A phenylalanine near the start of a helix is the most distinctive residue of this site on a response regulator from Sphingomonas. The same helix continues through aliphatic residues to a group of acidic ones, and beside it lies a loop carrying another phenylalanine. The binder was a 123-residue nanobody, numbered sequentially along its chain. All structures and outcomes described here are computed predictions, and none was checked by experiment.

Target sequence: MCHALIIEDEPFIALGIQDLLEEQGVDTVDIAATEDEAVHSALSRQPDLITADVTLLDGNGPAAVGKIRDELGEIPVIYITGTPDRIPSLPRSSAILIKPFSAGLFRKTFAEAVEGEASGC

Starting nanobody: QVQLQESGGGLVQAGGSLRLSCAASGQPSSLLLMGWFRQAPGKEREFVALIRRSDGSAYYADSVQGRFTISRDNAETTVYLQMNSLKPEDTAVYYCAALSRGGDSGWSLPEYWGQGTQVTVSS

At the outset, binder L33, F37, L50, L99 and P110 surrounded target F12, while binder R52 and R101 paired with the target's acids. Each step mutated the running best and was compared with it. Mutated positions always belong to the binder.

Step 1 made S108→E in CDR3, where the serine only grazed target P100. The predicted stability of the complex was unchanged. The glutamate packed against P100, apparently to little advantage, and was not kept.

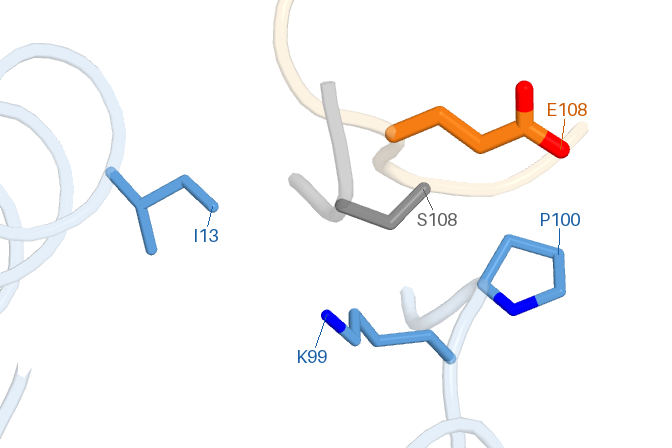
S108→E near target I13, K99 and P100, with the old side chain gray, the new one orange and target residues blue. Each close-up shows one of several predicted models, with close polar atoms joined by dashes; some don't hold up in repeat predictions, and the text doesn't count them.

Step 2 paired L50→F with S108→W. The CDR2 leucine had rested on target P11, F12 and L15, and the serine lay at the edge of P100. The pair was predicted to destabilize the complex. No reliable pose emerged, so crowding by either larger aromatic side chain is only a possible explanation.

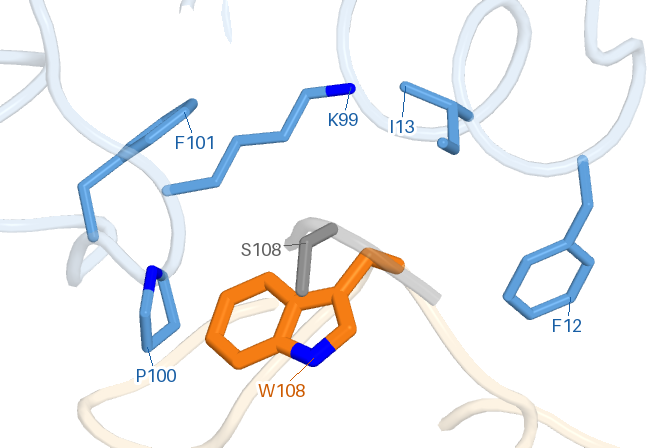
S108→W with target F12, I13, K99, P100 and F101.

Step 3 combined L33→I, R101→K and S108→E. L33 had packed on target F12 and L15, R101 had formed a salt bridge with target E23, and S108 had brushed P100. Predicted stability stayed about level, and the starting design remained the running best. Isoleucine retained the leucine's partners, lysine lost the bridge, and glutamate leaned on target K99. Either these differences mattered little or they cancelled.

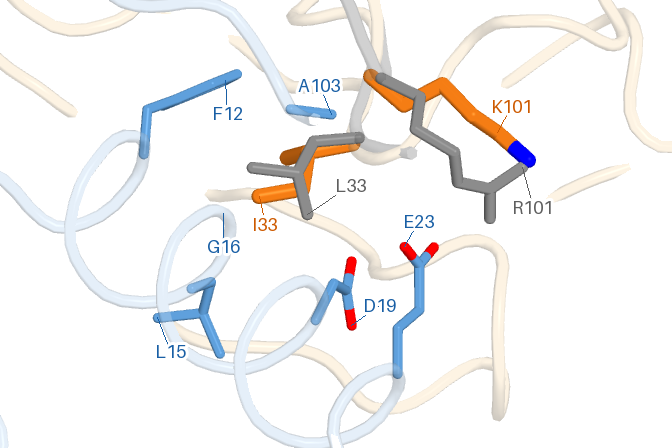
L33→I and R101→K with target F12, L15, D19, E23 and A103.

In step 4, L32→F, L33→V and L109→F altered leucines that lay against target D19, against F12 and L15, and just within reach of I13, respectively. The prediction was a less stable complex, with no dependable pose. Valine may have been too short to cover the hydrophobic patch, or either phenylalanine too bulky.

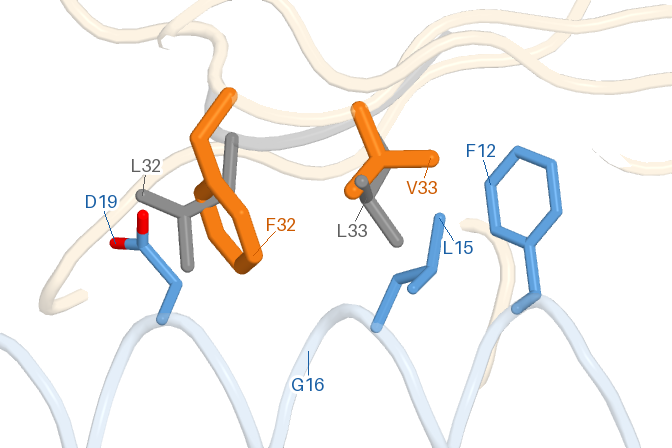
L33→V and L32→F with target F12, L15, G16 and D19.

Step 5 tried R101→N and L109→K, replacing the partner of target E23 and a leucine at the fringe of target I13. The modelled complex was about as stable as before, and neither mutation was retained. Asparagine merely grazed target A103, and lysine stayed marginal to I13. As in step 3, the E23 bridge seemed dispensable in this background, perhaps because water competes well for exposed charges.

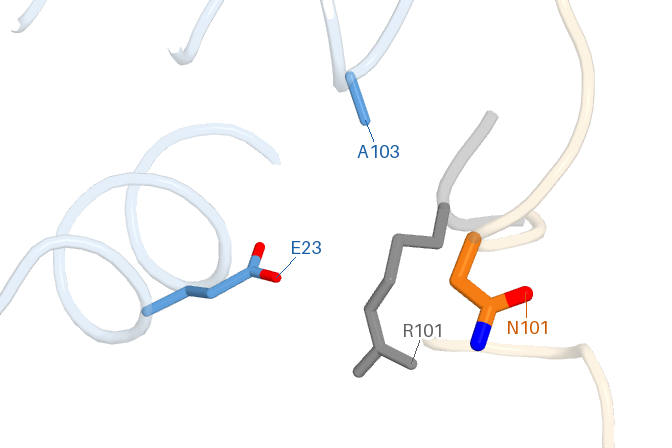
R101→N with target E23 and A103.

Step 6 brought back L33→I, at the contact with target F12 and L15, alongside R52→N. The CDR2 arginine had lain across L15 and bridged to target D19 and E22. Together the mutations were predicted to destabilize the complex, and the pose became uncertain. Since L33→I had been tolerated in step 3, suspicion falls on asparagine, which has neither the reach nor the charge to engage those acids as arginine did.

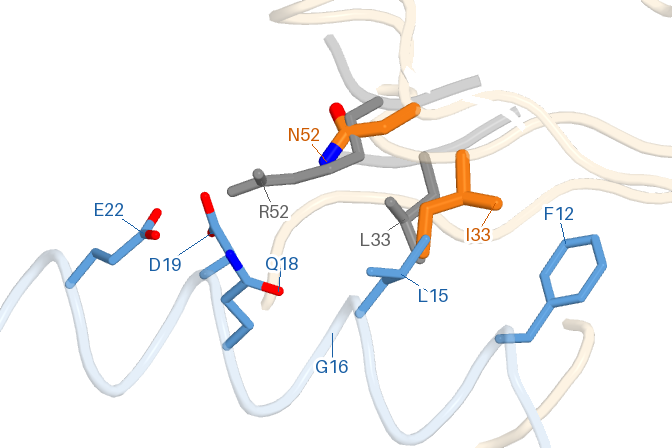
L33→I and R52→N with target F12, L15, Q18, D19 and E22.

Step 7 introduced G35→A, at a glycine just touching target F12, and Y59→N, at a tyrosine packed on target L15. Predicted stability fell, and the binder could not be placed with confidence. An added methyl group might crowd the space around F12, while asparagine would offer L15 less nonpolar cover.

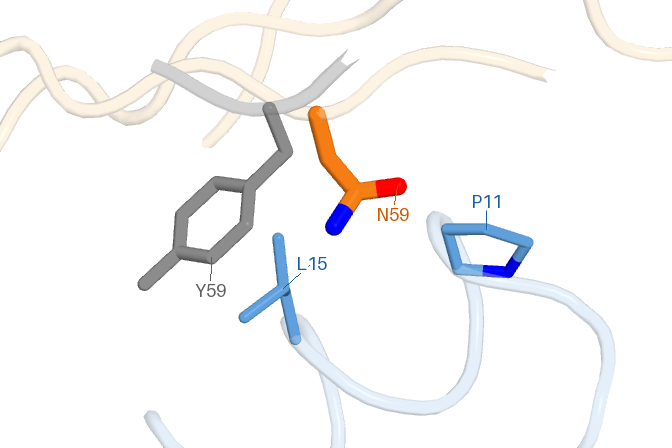
Y59→N with target P11 and L15.

Step 8 made L32→I, S54→R and S108→A. The leucine had packed on target D19, and the serines had only skimmed D19 and P100, respectively. This set was predicted to stabilize the complex and became the running best. I32 still met D19, A108 packed on target K99, and R54 lay against target E22 and formed a salt bridge with it. Binder R101 also gained a bridge to D19. Better pairing with the acidic patch is a plausible cause, although no mutation was tested alone.

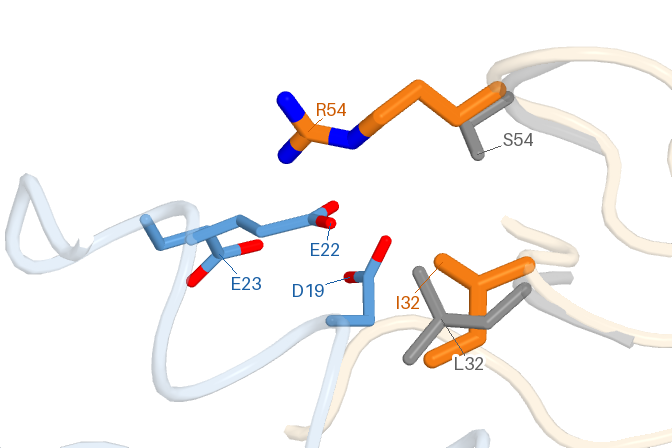
S54→R and L32→I with target D19, E22 and E23.

Step 9 joined G35→P, Y59→H and L99→P. G35 had bordered target F12, Y59 now only brushed target L15, and L99 had packed on F12. A strong destabilization was predicted, with no credible pose. Proline restricts the backbone and lacks an amide hydrogen, so either proline could have distorted the surface that received F12.

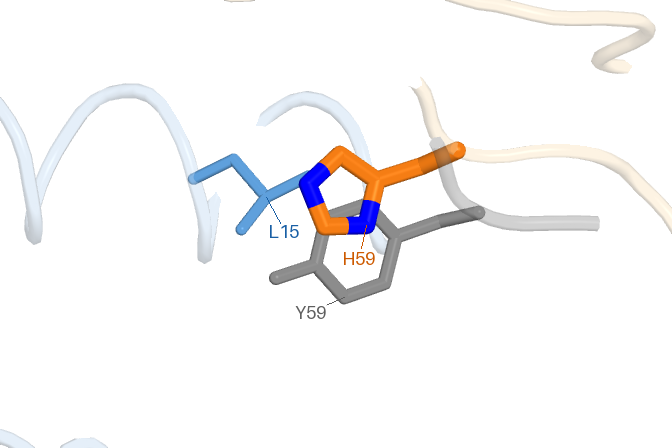
Y59→H with target L15.

In step 10, L50→E replaced the leucine over target P11, F12 and L15, and R101→K replaced the arginine bridging target D19 and E23. The mutations were predicted to destabilize the complex severely. Glutamate still touched F12 and L15 but lost P11, lysine kept the E23 bridge without the one to D19, and binder R52 came off target Q18. Given the earlier tolerance of R101→K, the likelier cost was pressing a carboxylate against a nonpolar patch.

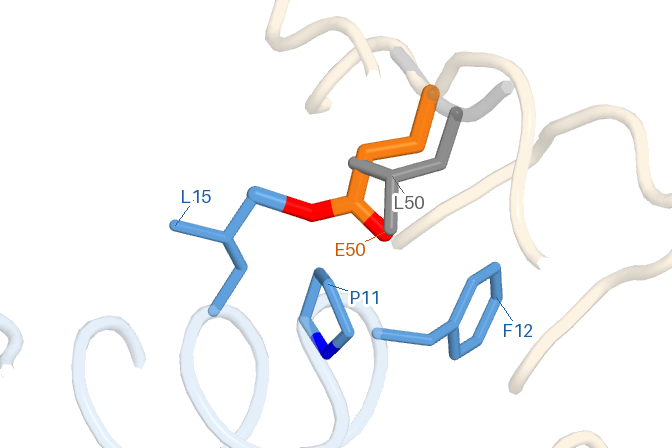
L50→E with target P11, F12 and L15.

Step 11 made a single mutation, W107→S. This CDR3 tryptophan had packed on target I13, G16, I17, L20 and F101, and its backbone had hydrogen-bonded to that of F101. Its replacement was predicted to stabilize the complex and was carried forward.

The serine hardly touched target F101 and S102, but its neighbours found new partners. Binder A108 packed on target L20 and now made the backbone bond to F101. Binder D104 gained a backbone hydrogen bond to target S102 and a salt bridge with target R107. These gains apparently outweighed the lost tryptophan packing and the loss of contacts from binder R52 to L15 and from binder P110 to F12. A large, well-packed side chain can evidently keep its loop from a more favorable arrangement.

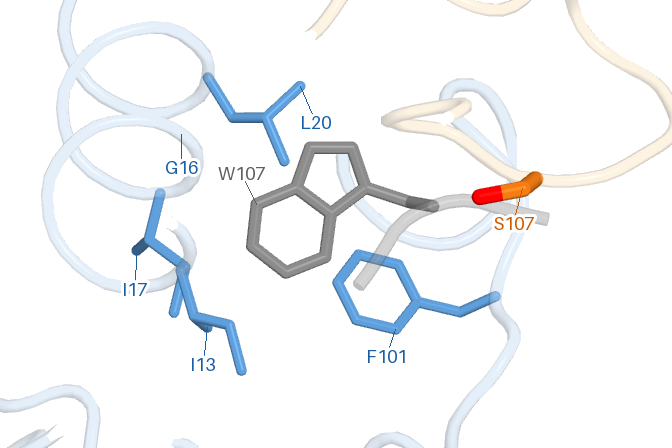
W107→S with target I13, G16, I17, L20 and F101.

Step 12 made R54→Q and A108→I. The arginine had bridged to target E22, and the alanine had nestled against target L20, F101, S102 and A103, with its backbone bond to F101. The modelled complex was much less stable. Glutamine barely reached E22, and isoleucine shifted toward target I13, G16, I17 and K99, giving up the backbone bond. Binder D104 also lost its bond to target S102. Despite some new packing elsewhere, the lost charge pair and the displaced loop may both have been costly.

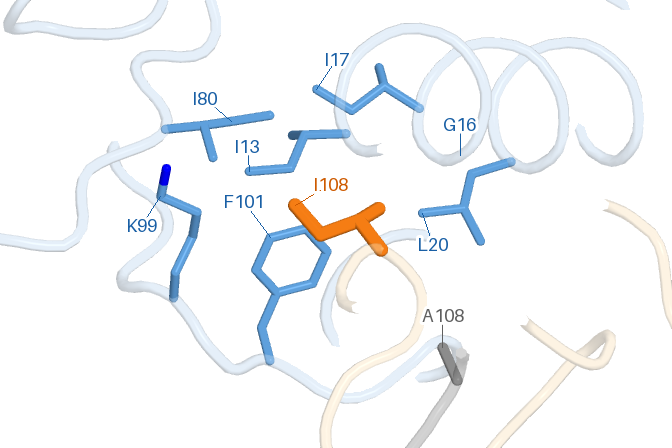
A108→I, with the old binder laid onto the new pose, near target I13, G16, I17, L20, K99 and F101.

Step 13 combined I32→P, R54→L and R101→K, at residues that had packed on target D19, bridged to E22 and bridged to E23, respectively. Predicted stability dropped sharply, and no trustworthy pose was found. Leucine cannot pair with an acid, and proline may have bent CDR1, but their effects cannot be separated.

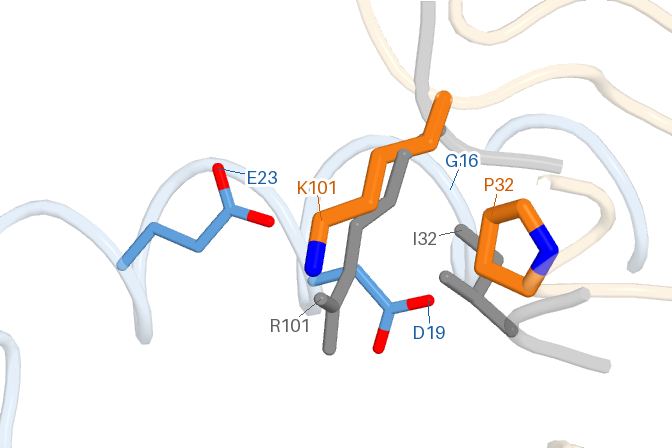
R101→K and I32→P with target G16, D19 and E23.

Step 14 tried A98→Y, L99→I and G102→D in CDR3. A98 had grazed target F12, L99 had packed on it, and G102 had just reached target A103. These were predicted to destabilize the complex greatly. Tyrosine and isoleucine kept much the same relation to F12, while aspartate made no lasting contact. Further along, binder D104 lost its bond to target S102, and binder L109 left target G16 and L20. Although binder R101 and P110 gained packing, the losses suggest an unseated loop.

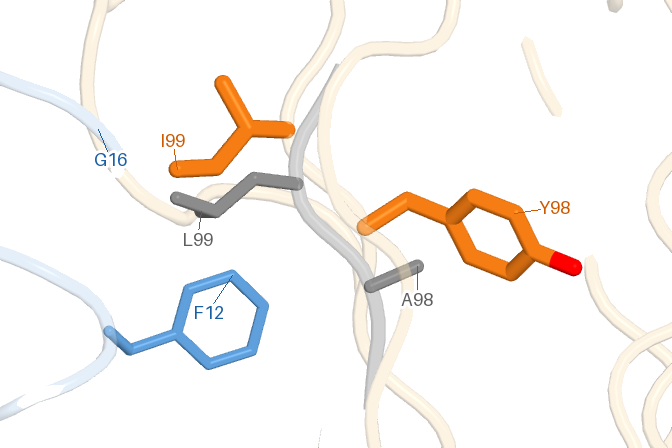
L99→I and A98→Y with target F12 and G16.

Step 15 made I32→L at the contact with target D19, L99→F at the contact with target F12, and A108→N at the alanine held against target L20 and the F101 loop. The prediction was a far less stable complex, without a reliable pose. Position 32 simply regained its original residue, so a poor fit of the larger side chains at 99 or 108 seems the more likely cause.

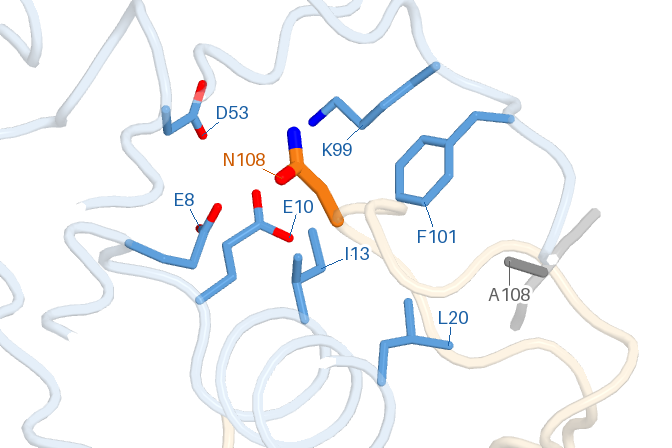
A108→N, with the variant laid onto the earlier design's pose, near target E10, I13, L20, K99 and F101.

Step 16 brought together Y59→N, G103→I and S107→P. The tyrosine had packed on target L15, the glycine had made a backbone hydrogen bond with target A103, and the serine had lightly touched target F101 and S102. A large loss of stability was predicted. Asparagine lost contact with the target, and isoleucine failed to keep the backbone bond. Proline settled on target G16, I17, L20 and F101, much as tryptophan once had, and binder A108 left L20. This may have undone the loop arrangement of step 11, a loss not offset by binder R52 regaining its bridge to target D19.

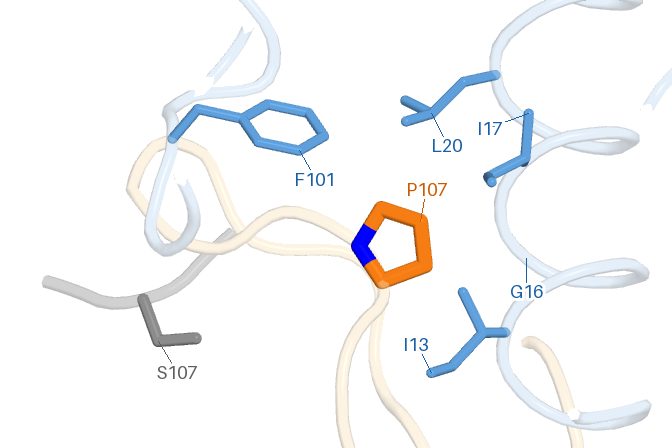
S107→P, with the old binder laid onto the new pose, near target I13, G16, I17, L20 and F101.

Step 17 paired M34→R with E111→Y. The methionine had made no persistent target contact, and the glutamate had lain against target F12. The pair was predicted to stabilize the complex and became the running best. Tyrosine packed on F12 and I13, whereas arginine only grazed F12. Binder F47 also reached F12, and binder R52 recovered its contacts with target L15 and D19, though binder A108 lost L20. Exchanging a carboxylate for an aromatic ring beside F12 is a reasonable explanation, but the arginine may have contributed indirectly.

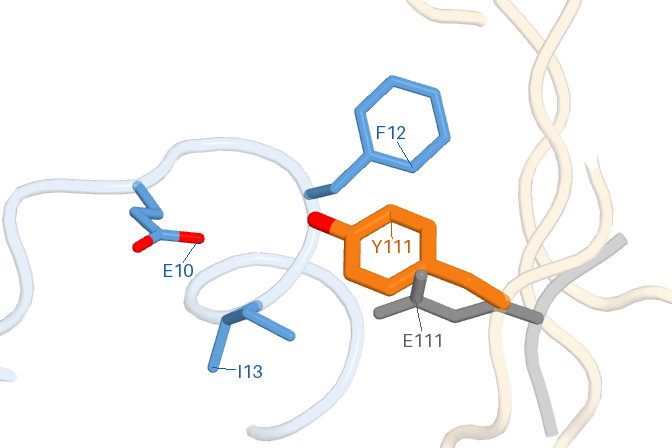
E111→Y with target E10, F12 and I13.

That design was the overall best. It carried L32→I, M34→R, S54→R, W107→S, S108→A and E111→Y, had a confidently modelled interface, and was predicted to form a far more stable complex than the starting nanobody.

Final nanobody: QVQLQESGGGLVQAGGSLRLSCAASGQPSSLILRGWFRQAPGKEREFVALIRRRDGSAYYADSVQGRFTISRDNAETTVYLQMNSLKPEDTAVYYCAALSRGGDSGSALPYYWGQGTQVTVSS

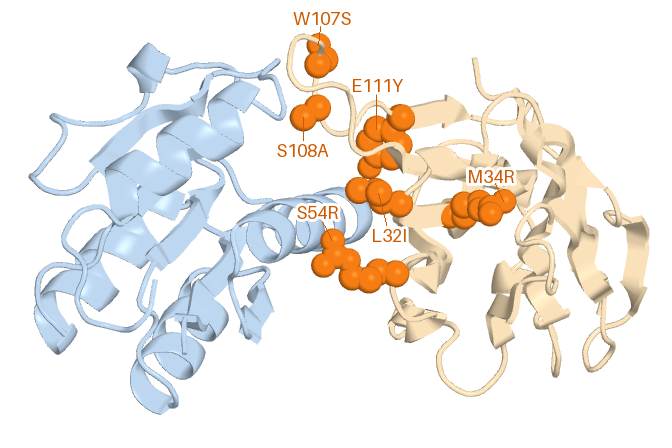
The whole final complex, with the target pale blue, the binder pale orange and side chains that differ from the start shown as orange spheres.

For this target, the predictions favor a nonpolar enclosure around F12 and its neighbours P11, I13 and L15, supplied by binder L33, F37, F47, L50, Y59, A97, L99 and Y111. At the acidic patch of target D19, E22 and E23, they favor long, positively charged side chains, particularly arginines at binder 52 and 54, with position 101 appearing more forgiving. Along target F101 to G104, they favor small residues, binder G103, S107 and A108, that seem to let the backbones pair. This arrangement placed binder D104 by target R107 and binder L109 on target G16, I17 and L20.

The predictions argue against tryptophan at binder 107 and, less directly because the mutations came in groups, against a charge at 50, loss of the arginines at 52 and 54, larger residues at 108 once the loop is seated, and prolines at the interface positions tried.